Fitting a nanobody to a VOC domain-containing protein

A histidine on a helix marks this site on a VOC domain-containing protein from unclassified Candidatus Omnitrophota, with hydrophobic and charged residues around it. All structures and binding changes here come from computation, not experiment.

The target sequence, possibly a single domain: MRFGHVAITVSDLERSELFYEHVFGFLRIDKIRDKEFTISIMKKDGIVLELFSALNSLSFPGYRKNLETDLRTCGVKHFAFSVDDIEKEYNRLKDKGVEFLTGIKSLNAKTRYFFIRDPDGIFIEIVQDNE

The starting nanobody: QVQLVESGGGLVQAGGSLRLSCAASGSTSGFNFMGWYRQAPGKERELVAAISRGGDANYADSVKGRFTISRDNAKNTVYLQMNSLKPEDTAVYYCNFLRLYTKSGILNIDVYWGKGTPVTVSS

The predicted pose of the binder on its target:
């Protein structure tokens, strides 16, 4: 058994495709259409992200757009990308104009992280684990 | 009003080269990302290459090693050098520019597309 994918529903499929393509270098490898959903299958370096677009999607709730209240909310929290050099990735993303939720913080002596938001306000964590 | 104008498309023999350009007019502001997409008849538009303001580039697997994206920030222009062209590269090529900004704590993305430039690679 191996990790397969993370799925998110987005409010504007083209906008989200362009964000993940330009910012993170994902490639759309498939697009599945039915009458209620369109799903873009996005891939980078073995990581699979599914972007769902629904005909009558519900807004991402305001209490999920604040990190503290989101962490107190039951359910799936966020997804993360592990990187070898968190300062390099921070500067790369800063130069790309993404929205930072936090600066670089330490979780413990071995783990540092920061958060950004995607176009729908979904949290993306960038994490470096020093062994 | 921002307008994107592509140039450099045309007919070329397999193994040949083309250089595409795309310039933005109607804006003095820069763009966070510039890129090239392509669409063959009956297919979805797909990413070919993208480049950030700082020069960080991404490529579709099908073009890696053959195509090179570059940009001139002062001219708001993106280029695509296409080498070792194959019949499978036949498509309409579109430039795409993104401007990202945060307003009132919300990320906004302005999306700009060119009209497209046809590329035909004959065998």
């Amino acid at each position: 058994m191996r990790f397969g994918h993370v799925a998110i529903t987005v409010s504007d499929l083209e906008r989200s495709e362009l964000f993940y393509e330009h910012v993170f270098g994902f490639l759309r490898i498939d697009k599945i259409r039915d009458k209620e959903f369109t799903i873009s299958i996005m891939k980078k370096d073995g990581i699979v992200l599914e972007l769902f677009s629904a005909l009558n999607s519900l807004s991402f709730p305001g209490y999920r757009k604040n990190l503290e209240t989101d962490l107190r909310t039951c359910g799936v929290k966020h997804f993360a990308f592990s990187v070898d050099d968190i300062e390099k990735e921070y500067n790369r993303l800063k130069d790309k104009g993404v929205e930072f939720l936090t600066g670089i913080k330490s979780l413990n002596a071995k783990t540092r992280y920061f958060f950004i938001r995607d176009p729908d306000g979904i949290f993306i964590e960038i994490v470096q684990d020093n062994e | 009003q921002v307008q994107l104008v592509e140039s450099g498309g045309g007919l070329v023999q397999a193994g040949g080269s083309l250089r595409l350009s795309c310039a933005a007019s109607g804006s003095t502001s820069g763009f966070n990302f510039m890129g090239w997409y392509r669409q063959a008849p009956g297919k979805e538009r797909e990413l070919v290459a993208a480049i950030s303001r700082g020069g960080d580039a991404n490529y579709a697997d099908s073009v890696k090693g053959r195509f090179t994206i570059s940009r001139d920030n002062a001219k708001n222009t993106v280029y695509l050098q296409m080498n070792s062209l194959k019949p499978e590269d036949t498509a309409v090529y579109y430039c795409n520019f993104l401007r990202l900004y945060t307003k009132s704590g919300i990320l906004n993305i302005d999306v700009y597309w060119g009209k497209g430039t046809p590329v035909t690679v004959s065998s």

Both chains are numbered sequentially, without an antibody numbering scheme. Changes always refer to the binder, and each design builds on the best design so far.

What does T102V do in CDR3? Predicted binding stays about the same. Threonine and valine are similar in shape, and both rest against target E99, so the hydroxyl seems dispensable here. T102 stays.

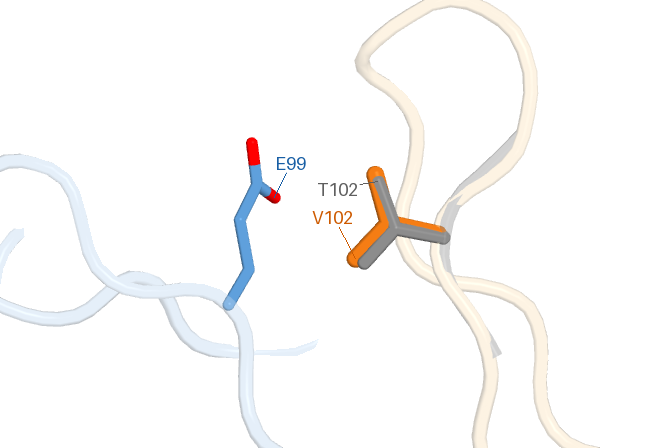
T102V beside target E99, with the old side chain gray, the new one orange and the target blue. Each close-up shows one of several predicted models, with close polar atoms joined by dashes; the description keeps to bonds found in a majority of the models.

How does I106G, also in CDR3, fare? It is predicted to strengthen binding and is carried forward. Either residue only grazes target E99, so contacts do not explain the gain. Glycine may let the loop bend more comfortably.

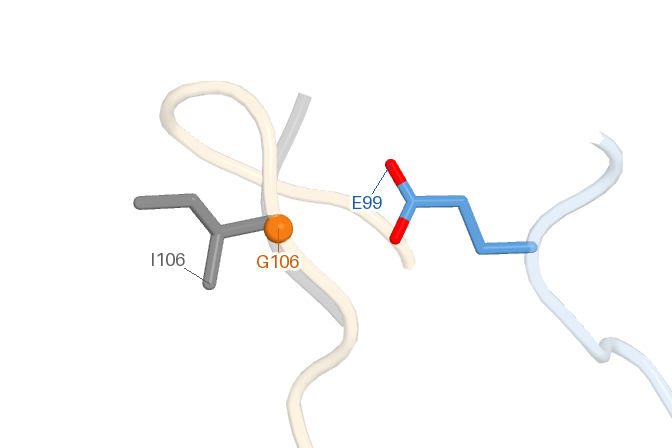
I106G near target E99.

What follows from combining F33S in CDR1 with L98I and G106I in CDR3? Predicted binding weakens, and G106 remains. Binder F33 lies against target H22, V23 and K96, whereas serine hydrogen-bonds to H22 and K96 but misses V23. Binder I98 keeps target H22 but loses L18. Reduced hydrophobic contact may contribute, as may undoing the helpful glycine.

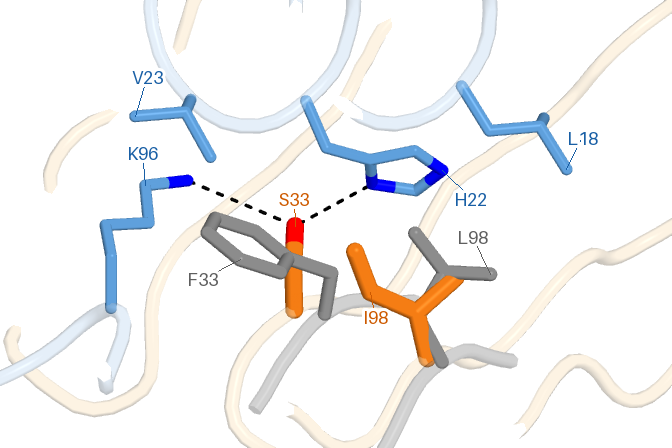
F33S and L98I with target L18, H22, V23 and K96.

Can isoleucine replace a CDR3 leucine, as in L100I? The swap is predicted to weaken binding and is dropped. Both residues touch target G97, leaving no clear explanation, though branching nearer the backbone may suit the loop less well.

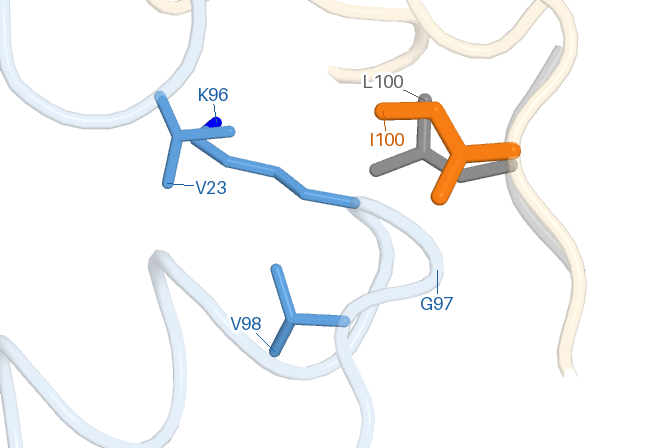
L100I with target V23, K96, G97 and V98.

What about G105Y in CDR3? Binding is predicted to weaken, so glycine stays. It only brushes target E99 and R117, but tyrosine finds no lasting contact at all. The ring may cost flexibility while offering nothing in return.

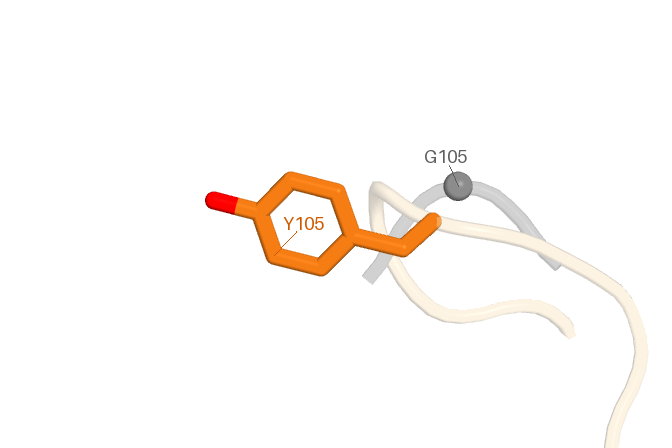
G105Y, with no target residue close enough to draw.

How does CDR2 respond to S52I? Predicted binding weakens sharply, and the change is discarded. Serine sits against target K96, while with isoleucine the model cannot place the nanobody reliably. There may be little room beside that lysine.

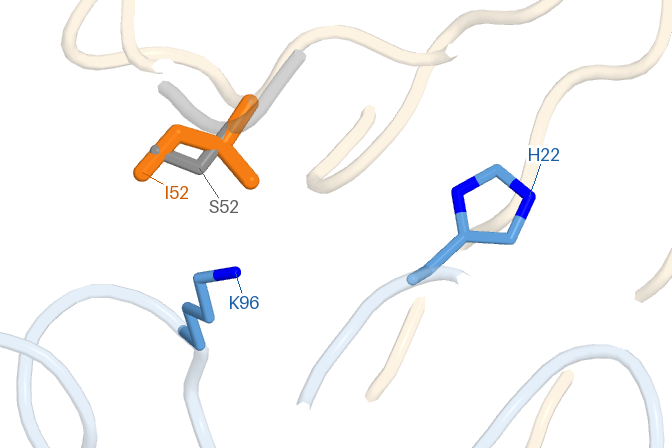
S52I with target H22 and K96.

What happens with S52F and D56S in CDR2, plus N96S in CDR3? The set is predicted to weaken binding greatly and is not kept. Originally, binder S52 touches target K96, D56 forms salt bridges with target R92 and K96, and N96 hydrogen-bonds to target H22. No dependable structure emerges afterwards, so crowding and lost polar bonds are both possible causes.

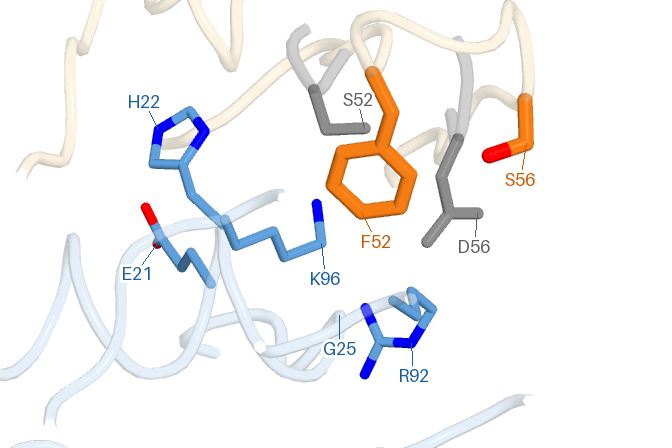
S52F and D56S with target E21, H22, G25, R92 and K96.

Does Y59H in CDR2 matter? It is predicted to weaken binding, so Y59 stays. The tyrosine's faint contact with target L27 disappears, and binder N58 leaves target G25. Tyrosine may help position its neighbour.

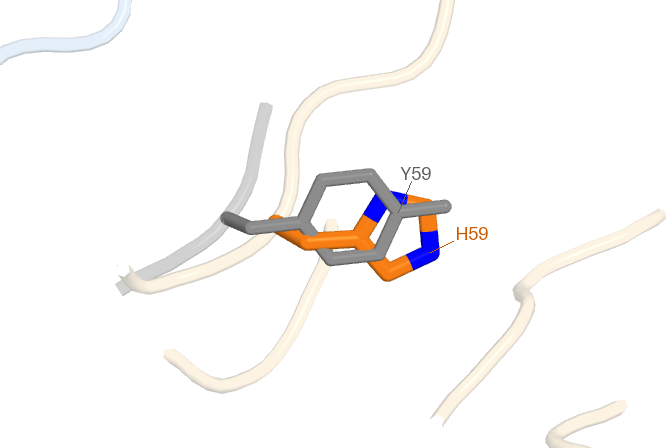
Y59H, with no target residue near enough to show.

What does G106P do to CDR3? Predicted binding becomes much weaker, and glycine is retained. Proline skims target E99 just as glycine does. With both proline and isoleucine faring worse, backbone freedom is a plausible need here.

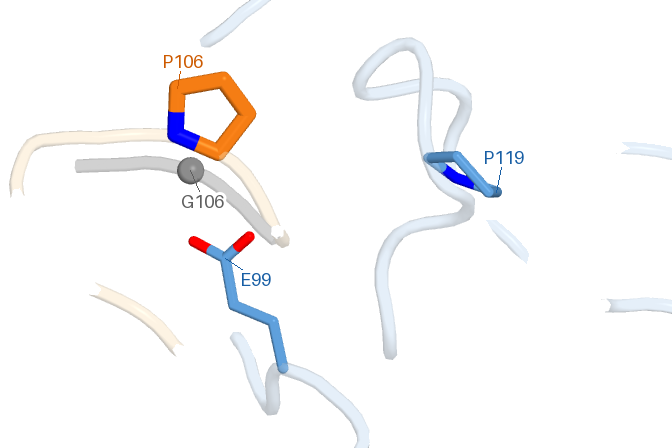
G106P with target E99 and P119.

How does L98S in CDR3 turn out? It is predicted to weaken binding severely and is set aside. Leucine covers target L18 and H22, whereas serine leaves the binding arrangement uncertain. A small polar group probably cannot replace that hydrophobic cover.

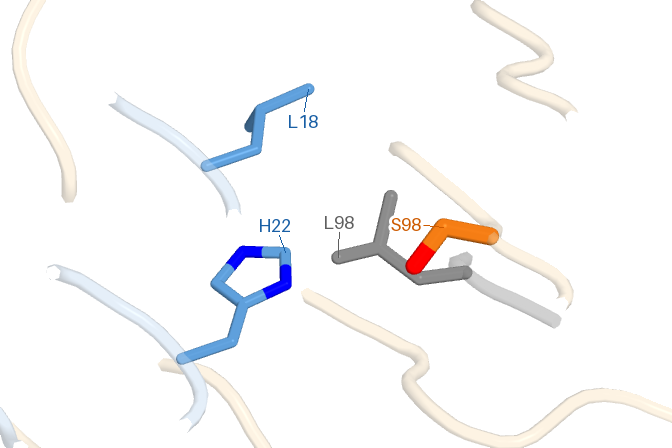
L98S with target L18 and H22.

What is the effect of Y101M in CDR3? Predicted binding falls steeply, so Y101 stays. Tyrosine hardly reaches target G97, and methionine has no stable contact. Binder N32 also loses its packing against target K96, and L100 leaves target G97, suggesting that the ring supports the surrounding loops.

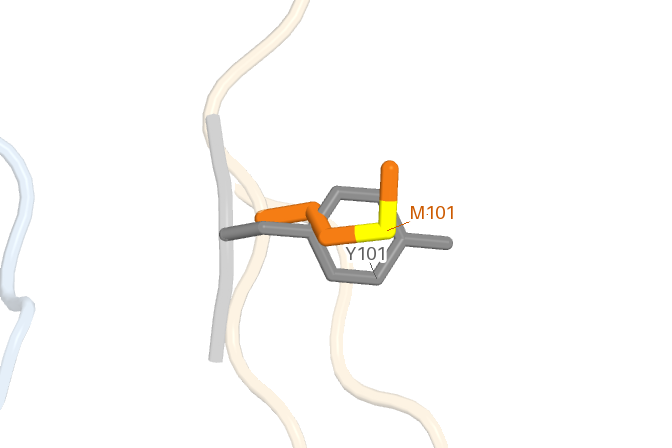
Y101M, with no target residue within drawing range.

Where does L107N in CDR3 lead? It is predicted to strengthen binding and joins the best design so far. Leucine touches target F19 and P119, and its backbone hydrogen-bonds to E99. Asparagine keeps F19, gives up P119 and hydrogen-bonds to the target backbone at E99 and R117. Binder Y37, R53 and T102 gain hydrogen bonds to target H22, D95 and E99, respectively. The added polar bonds may outweigh some lost packing, including binder I109 against target F19.

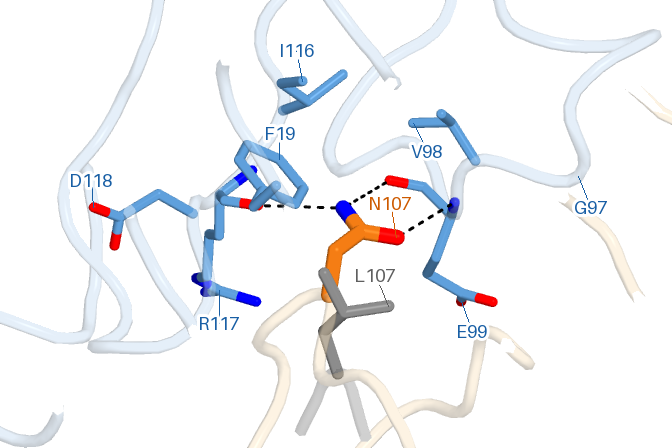
L107N with target F19, G97, V98, E99, I116, R117 and D118.

And N108Q, next along CDR3? Predicted binding hardly moves, so N108 stays. Both amides hydrogen-bond to target R15. Glutamine also reaches the backbone of target P119, but binder G105 loses its bond to target R117, perhaps an even trade.

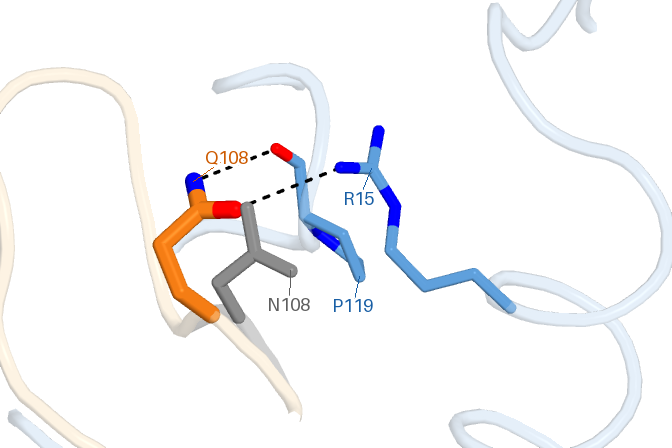
N108Q with target R15 and P119.

What comes of V111Q in CDR3? It leaves predicted binding essentially unchanged and is not adopted. Glutamine lies against target L18 as valine does, presumably using its hydrocarbon portion. Gains and losses elsewhere appear to balance.

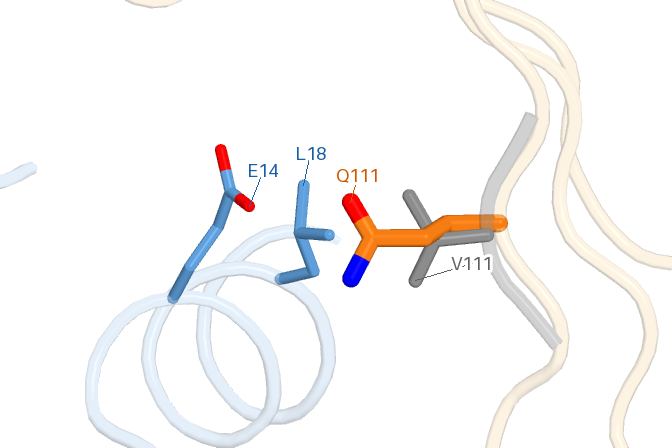
V111Q with target E14 and L18.

How do F33Y in CDR1, D56L in CDR2 and T102P in CDR3 fare together? They are predicted to weaken binding markedly, and none is kept. Binder Y33 holds target H22 and K96 but loses V23. Leucine cannot continue D56's salt bridge to target K96, and proline lacks T102's hydrogen bond to target E99. Any of these losses could matter.

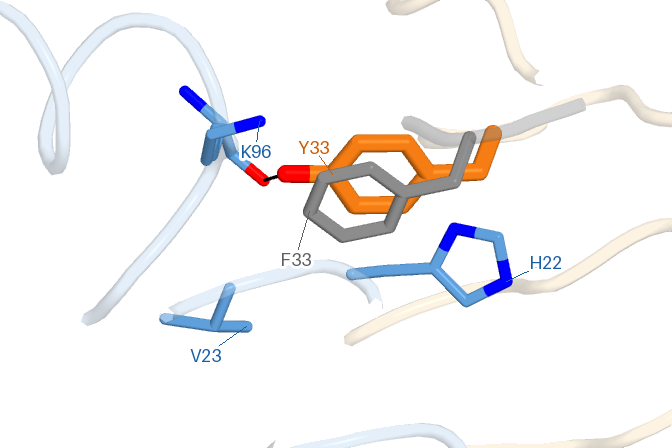
F33Y with target H22, V23 and K96.

What does N32Y bring to CDR1? Predicted binding is far weaker, so N32 remains. Asparagine hydrogen-bonds to the backbone of target K96, while tyrosine makes no persistent contact. Binder R53 and L100 also let go of target D95 and G97, so the bulky ring may unsettle this whole stretch.

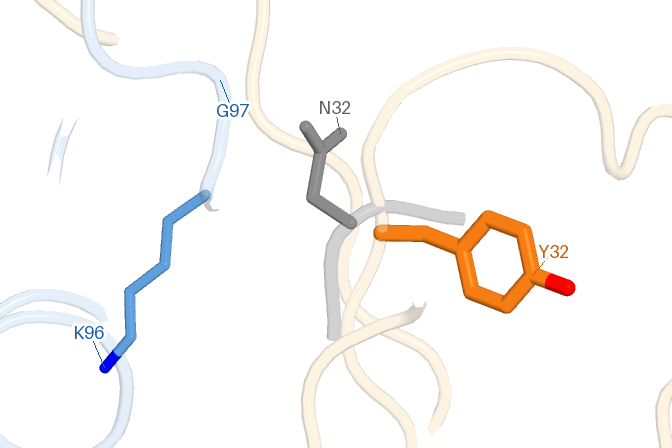
N32Y with target K96 and G97.

What results from F33Q in CDR1, S52T in CDR2 and G105I in CDR3? The trio is predicted to weaken binding substantially and is dropped. Binder Q33 hydrogen-bonds to target H22 but gives up V23 and K96, and T52 scarcely reaches K96. Isoleucine keeps G105's backbone bond to target R117 and adds contact with target K65, D120 and G121. The looser hold on K96 may be responsible, though no change is tested alone.

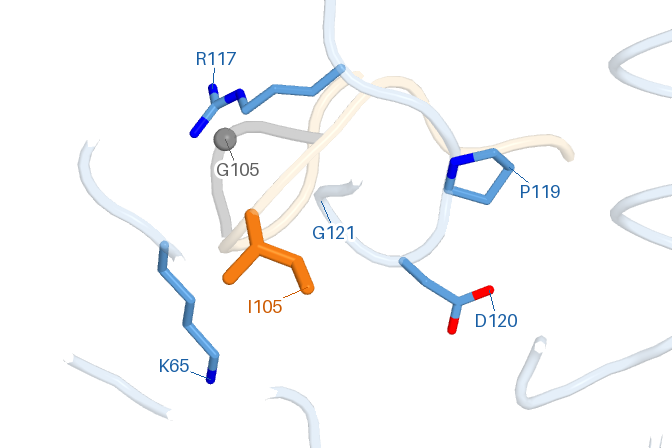
G105I with target K65, R117, P119, D120 and G121.

What about F33N in CDR1, R53N in CDR2 and N107L in CDR3? Together they are predicted to strengthen binding, and all are kept. Binder N33 loses target V23 but retains H22 and K96, taking over N32's bond to the K96 backbone. Binder N53 gives up arginine's hydrogen bond to target D95, while S52 and the G54 backbone now bond to that residue. Restored L107 trades the bond to target R117 for packing across F19, V98, E99 and P119. Since leucine earlier trailed asparagine, the gain probably comes from the other changes or the combination.

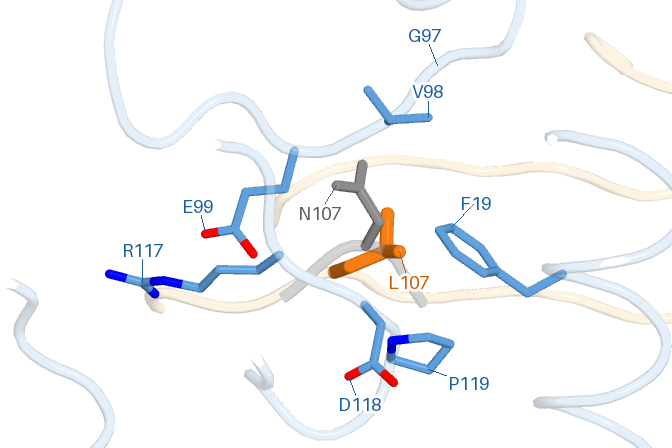
N107L with target F19, G97, V98, E99, R117, D118 and P119.

This is the best design overall. It differs from the start by F33N, R53N and I106G, and has a confidently modelled interface and far stronger predicted binding.

Its sequence: QVQLVESGGGLVQAGGSLRLSCAASGSTSGFNNMGWYRQAPGKERELVAAISNGGDANYADSVKGRFTISRDNAKNTVYLQMNSLKPEDTAVYYCNFLRLYTKSGGLNIDVYWGKGTPVTVSS

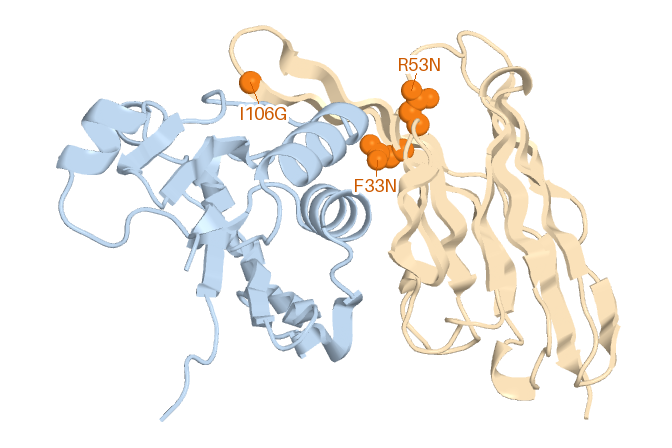
The final complex, with the target pale blue, the binder pale orange and side chains that differ from the start as orange spheres.

The predictions favor hydrophobic cover over target L18, F19 and H22, with leucine at binder 98 and 100, supported by I109. Binder 107 can use leucine for packing or asparagine for backbone bonds. Around target R92, D95 and K96, they favor compact polar residues: N32, S52, acidic D56 and, in the final combination, N33 and N53. Binder N96 hydrogen-bonds to target H22, while framework Y37, E44 and R45 meet target E21, K31 and R33, and E14, respectively.

They also favor glycine at binder 105 and 106 and tyrosine at 59 and 101, despite little direct contact. Positions 102, 108 and 111 tolerate the single changes tried. The things to avoid are bulk at 32 or 52, a small polar residue at 98 and a rigid backbone at 106.